Mutating a minibinder against a thioredoxin family protein

The target is a thioredoxin family protein, or possibly one domain of it: MHNDSIYNDKICDESTYSTYIHQNGMHHNDIKVLRDHIILANPNLGTAENTDKWWLLGTSGCHLCDIAEQIIMQFQAVQPITYKNVDIADFDESLMMAFATTIPVILTPSKRLNYPFSVMDLQQLLT

Its partner starts as this helical minibinder of 92 residues: MTNAQRKIKVEQAINAARLLAEKLLKRAIKAYAESKSEKIRKRAREIRDEALKLLPMLEETFNQLMANPDPEGVRIQREKTDELMARAEALR

Modelled complex:
């Protein structure tokens, strides 16, 4: 049995799950559904300018989110990705709480990556 | 779990508590301004005042837990926020 229980047990016990959100276990089809749900709350994300970008889910005052943004900017020096900051404080309460303990989160059009991550982990999002 | 991983979890838990407290504050302010019921306005004022006290305490708690990470301290703060959320359900 692989033991990640200290990390997962506390989060799972405290989480008020959304049926859309099973944090680190989402399949690619579920990512499209999740991004579509976010677009309902944030229609500007559905425009041609934003729909193909990576979305960095976070909020102001989030130190980890600032670190994650710096990691993405380092990655941009070697790969031509674009990203959009998405403030989950703007979500309705249920959707906000589905991400609140996991931000920063990167949502590409097909993949989800929860912090922590490195530049090498970002490379994996392109494959 | 490494110490670095524990600190990440502390930061993420405090983020969640702060986000929830801010949402509850907005809900309480709106209910206080808009309700015709004195009972609801009284409860909204109480929730507003508690949320206003909680927000600066969350910043202090974050500083203490980053210096000395304690998952039980994080759980206690989240429980306070969840209790406030439960009381605020009457304000929907």
């Amino acid at each position: 049995m692989h033991n990640d229980s200290i990390y997962n047990d506390k989060i799972c016990d405290e989480s008020t799950y959304s049926t859309y959100i099973h944090q680190n276990g989402m399949h690619h089809n579920d990512i499209k559904v999740l991004r579509d749900h976010i677009i309902l709350a944030n229609p500007n994300l559905g425009t041609a300018e934003n729909t193909d970008k990576w979305w960095l889910l976070g909020t102001s005052g989030c130190h980890l989110c600032d670190i994650a943004e710096q990691i993405i900017m380092q990655f941009q020096a070697v790969q031509p990705i674009t990203y959009k900051n998405v403030d989950i404080a703007d979500f309705d309460e249920s959707l906000m709480m589905a991400f609140a303990t996991t931000i920063p989160v990167i949502l590409t059009p097909s993949k989800r990556l929860n912090y922590p991550f490195s530049v090498m982990d970002l490379q994996q999002l392109l494959t | 779990m490494t110490n670095a991983q524990r600190k990440i979890k502390v930061e993420q838990a405090i983020n969640a508590a702060r986000l929830l407290a801010e949402k509850l504050l907005k809900r309480a302010i709106k209910a206080y301004a808009e309700s015709k019921s004195e009972k609801i306005r009284k409860r909204a004022r109480e929730i507003r005042d508690e949320a206003l006290k909680l927000l600066p305490m969350l910043e202090e708690t974050f500083n203490q837990l980053m210096a000395n990470p304690d998952p039980e301290g994080v759980r206690i703060q989240r429980e306070k926020t969840d209790e406030l959320m439960a009381r605020a359900e009457a304000l929907r």

The target site spans Thr59 to Leu64, much of Ile88 to Ile103, and Tyr115 and Pro116. The binder's first helix lies across these loops and helices. All structures and binding outcomes here are computer predictions, not measurements.

Every mutation is made in the binder, on the best design so far, called the reference. Initially that is the starting design.

How would binding shift if the binder took on Gln12Glu?

Prediction: It would likely weaken greatly. Binder Gln12 touches target Leu64, Thr101 and Thr102 and hydrogen-bonds to the backbone of Thr102 and Ile103. Glutamate adds a charge and lacks the amide's hydrogen-bond donor, which may suit that backbone poorly, but the mutant cannot be placed reliably.

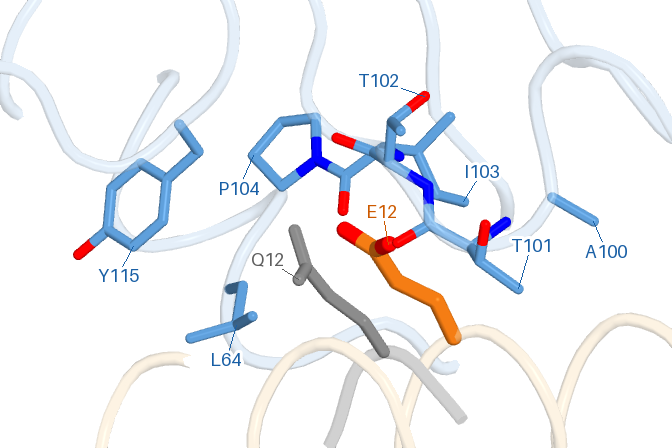
Gln12Glu overlaid on the reference pose near target Thr102 and Ile103, with the old side chain gray, the new orange and target residues blue. Throughout, dashed lines are the polar contacts of just the one model drawn; the description keeps to bonds found in a majority of the models.

Is the Asn15Phe mutant a stronger binder than the reference?

Prediction: No, weaker. Binder Asn15 rests against target Cys62. The ring also reaches target Leu64, while binder Gln12 loses that leucine and its hydrogen bond to target Thr102. The added bulk may crowd its neighbor.

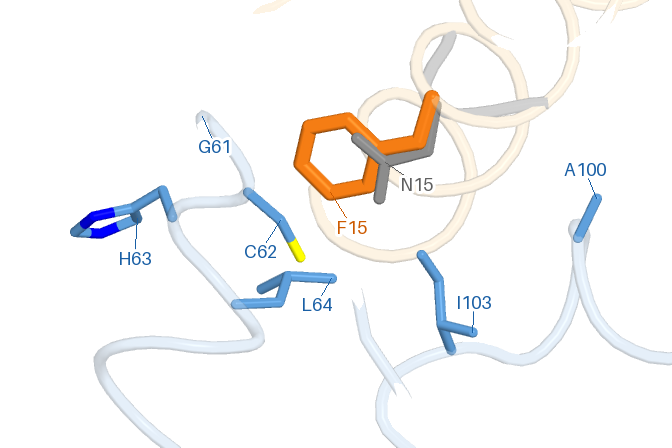
Asn15Phe beside target Cys62, His63 and Leu64.

Is the Thr2Asn mutant expected to be the better binder?

Prediction: No, comparable. Neither side chain, in the binder's opening loop, makes lasting contact with the target.

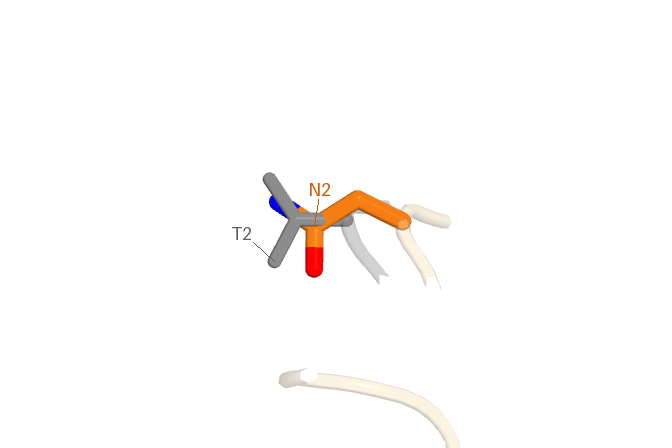
Thr2Asn, with no target residue close enough to draw.

True or false: Ala16Phe with Lys39Arg would favor binding.

Prediction: True. Binder Ala16 touches target Ala100 and Thr101, and phenylalanine extends this to Met97. Position 39, in the binder's second helix, has no steady contact either way. Binder Asn15 gains target Ile103 and binder Phe62 gains target His63, although binder Gln12 loses its backbone bonds and target Leu64. A ring against methionine plausibly helps, but neither mutation is tested alone. Both enter the reference.

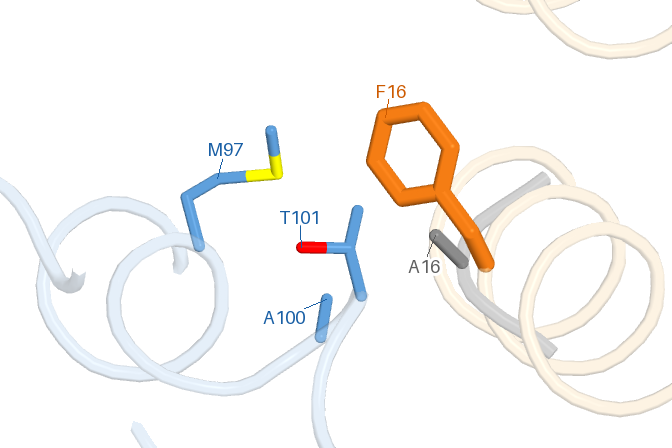
Ala16Phe with target Met97, Ala100 and Thr101.

Does Gln77Arg make this binder stickier?

Prediction: Yes, stickier. Neither residue at this third-helix position holds the target, so the effect seems indirect. Binder Glu11 gains a hydrogen bond to target His63, and binder Gln12 recovers target Leu64 and the Thr102 backbone bond, while binder Met85 leaves target Met97. Gln77Arg joins the reference.

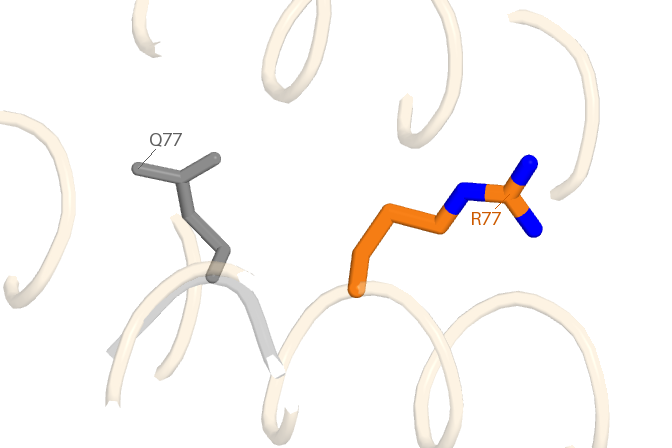
Gln77Arg, with no target residue within drawing range.

How would binding respond to Leu19Ala?

Prediction: It would likely weaken sharply. Binder Leu19 nestles among target Thr59, Ile88, Ala89, Met96 and Ala100, whereas alanine reaches only Thr59. The binder shifts, bringing its Phe16 onto target Ile88 and Met96 and taking its Ile8 off target Leu64. A methyl group appears too small for this largely hydrophobic pocket.

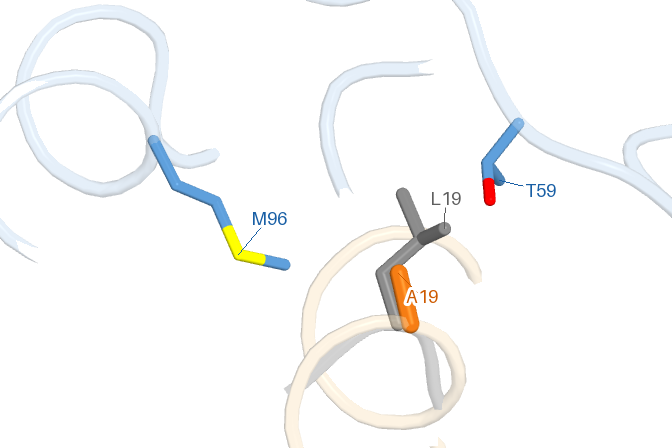
Leu19Ala near target Thr59 and Met96.

Does the Ile8Lys mutant bind more strongly than the reference?

Prediction: No, far more weakly. Binder Ile8 lies against target Leu64, Tyr115 and Pro116. Lysine keeps none of these contacts, the pose moves, and binder Gln12 also loses target Leu64. A charged tip probably suits this nonpolar patch badly.

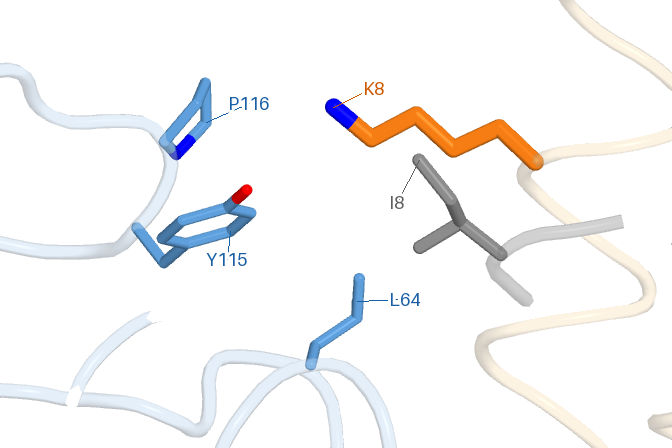
Ile8Lys with target Leu64, Tyr115 and Pro116.

Is the mutant carrying Lys9Leu and Asp82Gly expected to bind better?

Prediction: No, much worse. Neither position steadily touches the target before or after, and binder Lys23 losing target Glu93 hardly explains so large a drop. Glycine might destabilize the third helix, but the mutations are not separated.

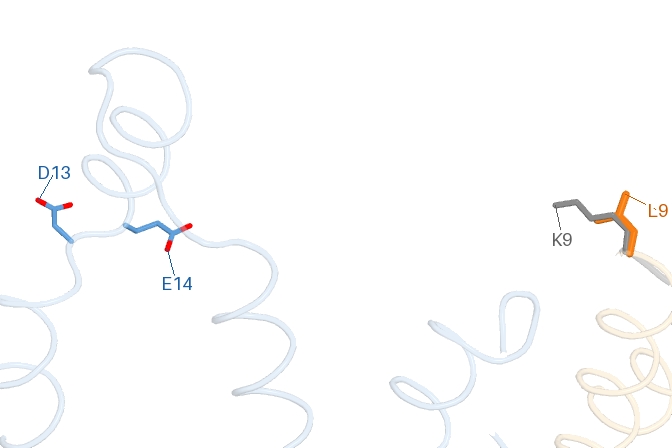
Lys9Leu with target Asp13 and Glu14.

True or false: Ile8Tyr with Arg78Asn would favor binding.

Prediction: False; the pair would strongly disfavor it. Tyrosine gives up isoleucine's hold on target Leu64, Tyr115 and Pro116. The binder moves, and its Gln12 loses target Thr101 and the Thr102 backbone bond. Binder position 78, in the third helix, has no stable contact in either form. The ring may be too large, though Arg78Asn could contribute.

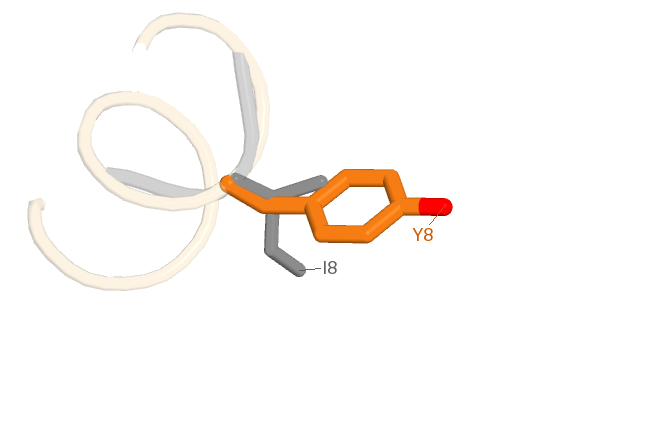
Ile8Tyr, with no target residue near enough to show.

Do Asn15Asp and Asp82Glu make the binder stickier?

Prediction: No, far less sticky. Aspartate keeps asparagine's contact with target Cys62 but loses Ile103, and in the altered pose binder Leu19 leaves target Ala100. Binder position 82 remains unengaged. Burying a charge at binder position 15 is a plausible cost, though it is not isolated here.

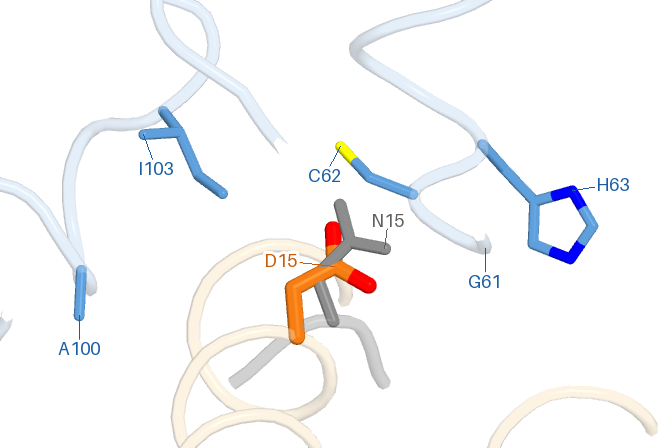
Asn15Asp with target Cys62, Ala100 and Ile103.

How would binding change with Lys23Met and Arg78Leu?

Prediction: It would likely fall steeply. Methionine retains binder Lys23's packing against target Glu93 and Met96 but cannot donate its hydrogen bonds to the Ala89 and Phe91 backbone. The binder resettles: its Lys26 bonds to target Ala89 and its Arg18 meets target Gly61, while its Gln12 loses target Leu64 and Thr101. Binder position 78 still makes no lasting contact, so the missing amine is the likelier, unproven, cause.

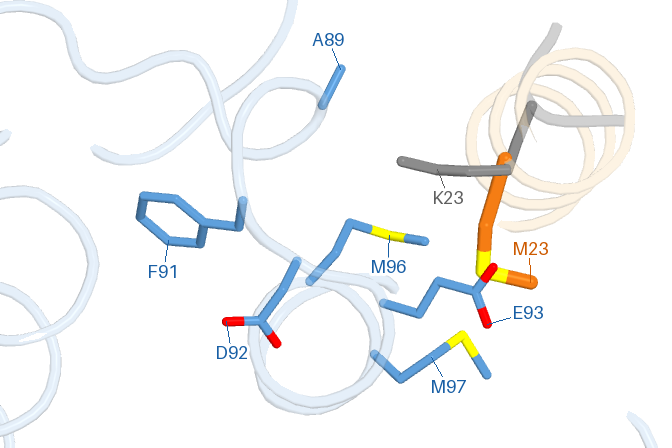
Lys23Met with target Ala89, Phe91, Glu93 and Met96.

Is the Arg78Met mutant a stronger binder than the reference?

Prediction: No, equivalent. Neither side chain engages the target steadily. Arginine seems dispensable here, which points toward Ile8Tyr and Lys23Met in the earlier pairs, although those used other replacements at binder position 78.

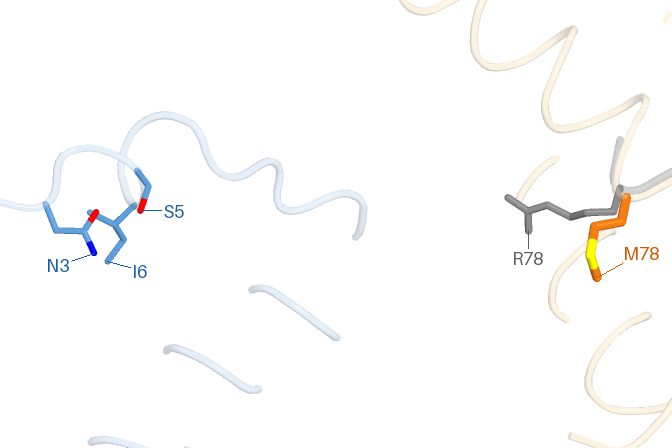
Arg78Met with target Asn3, Ser5 and Ile6.

Is the mutant with Phe16Tyr and Arg92His expected to be the better binder?

Prediction: No, comparable. Tyrosine covers target Met97, Ala100 and Thr101 as phenylalanine does. At the binder's end, histidine trades arginine's salt bridge with target Glu93 for a hydrogen bond and packing. Keeping the same partners may explain the tie, and neither mutation is retained.

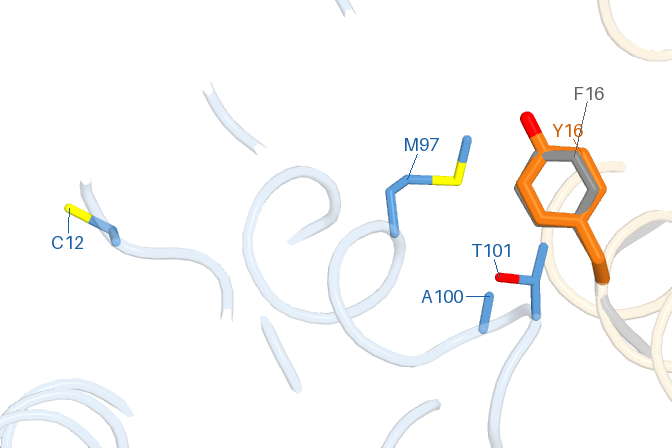
Phe16Tyr beside target Met97, Ala100 and Thr101.

True or false: Asn15Ser with Phe16Ile would favor binding.

Prediction: False; binding would suffer greatly. Serine only grazes asparagine's partners, target Cys62 and Ile103. Isoleucine keeps target Met97 and Ala100 but exchanges Thr101 for Ile103. As the pose changes, binder Gln12 loses its bond to target Thr102 and binder Leu19 loses target Ala100. Either smaller side chain may fill the site poorly.

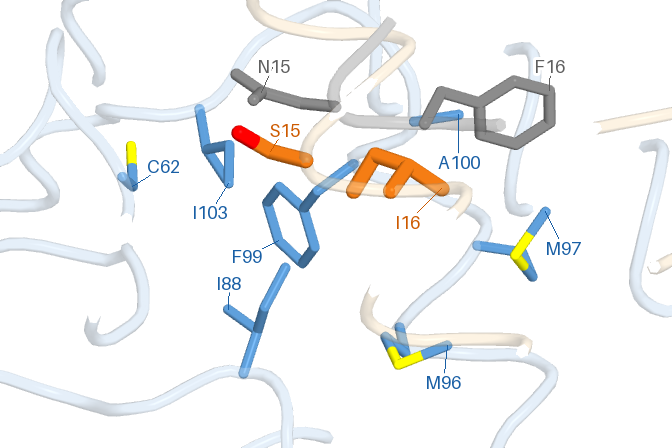
Asn15Ser and Phe16Ile with target Cys62, Met97, Ala100 and Ile103.

Do Ile8Leu and Phe16Arg make the binder stickier?

Prediction: No, less sticky. Leucine retains target Tyr115 and Pro116 but misses Leu64. Arginine meets the same target residues as phenylalanine, Met97, Ala100 and Thr101, but brings charge to a mostly nonpolar surface. Altered branching, charge or both could be responsible.

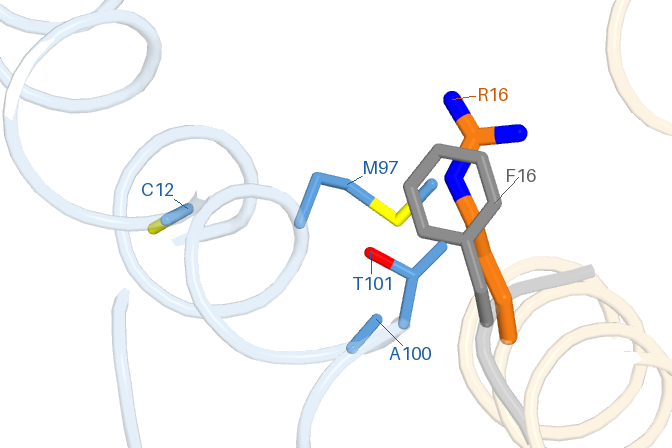
Phe16Arg beside target Met97, Ala100 and Thr101.

How would binding shift if the binder took on Arg6Lys?

Prediction: It would likely weaken greatly. Both residues are positive, and neither keeps contact with the target from this first-helix position. The contacts do not explain the result.

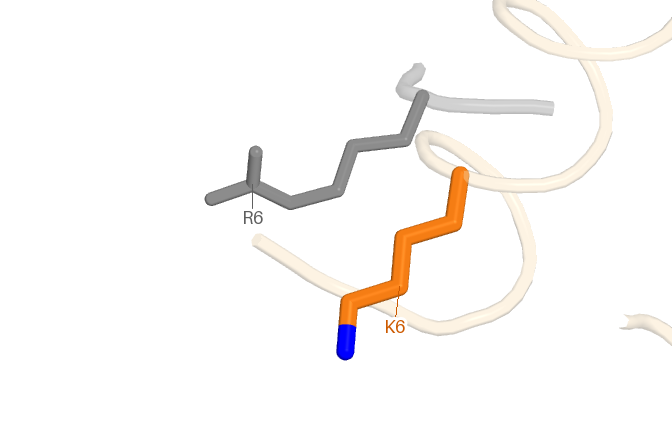
Arg6Lys, with no target residue close enough to appear.

The best design carries Ala16Phe, Lys39Arg and Gln77Arg. Its interface is modelled with confidence, and it is predicted to bind far better than the start: MTNAQRKIKVEQAINFARLLAEKLLKRAIKAYAESKSERIRKRAREIRDEALKLLPMLEETFNQLMANPDPEGVRIRREKTDELMARAEALR

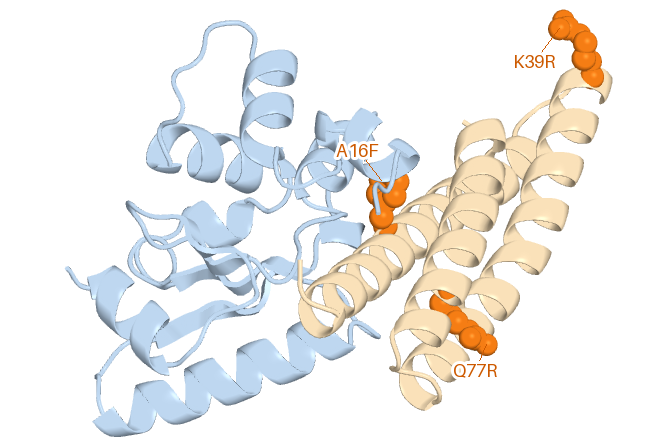
The final complex, with the target pale blue, the binder pale orange and the mutated side chains as orange spheres.

Against this target, the predictions favor a helix with closely fitted hydrophobic side chains. These are isoleucine at binder position 8 against target Leu64, Tyr115 and Pro116, an aromatic ring at binder position 16 against target Met97, and leucine at binder position 19 in the pocket around target Ile88 and Met96.

Alongside them, the predictions favor neutral amides at binder positions 12 and 15, near target Thr102 and Cys62, and lysine at binder position 23 to bond to the target backbone at Ala89 and Phe91. Binder Arg6 and Arg77 are also preferred, despite making no steady contact.

The predictions argue against charge at binder positions 8 and 12, a bulky ring at 15 and a small side chain at 19. Less certainly, because the evidence comes from paired mutations, they also discourage tyrosine or leucine at 8, aspartate or serine at 15, isoleucine or arginine at 16, and loss of the amine at 23.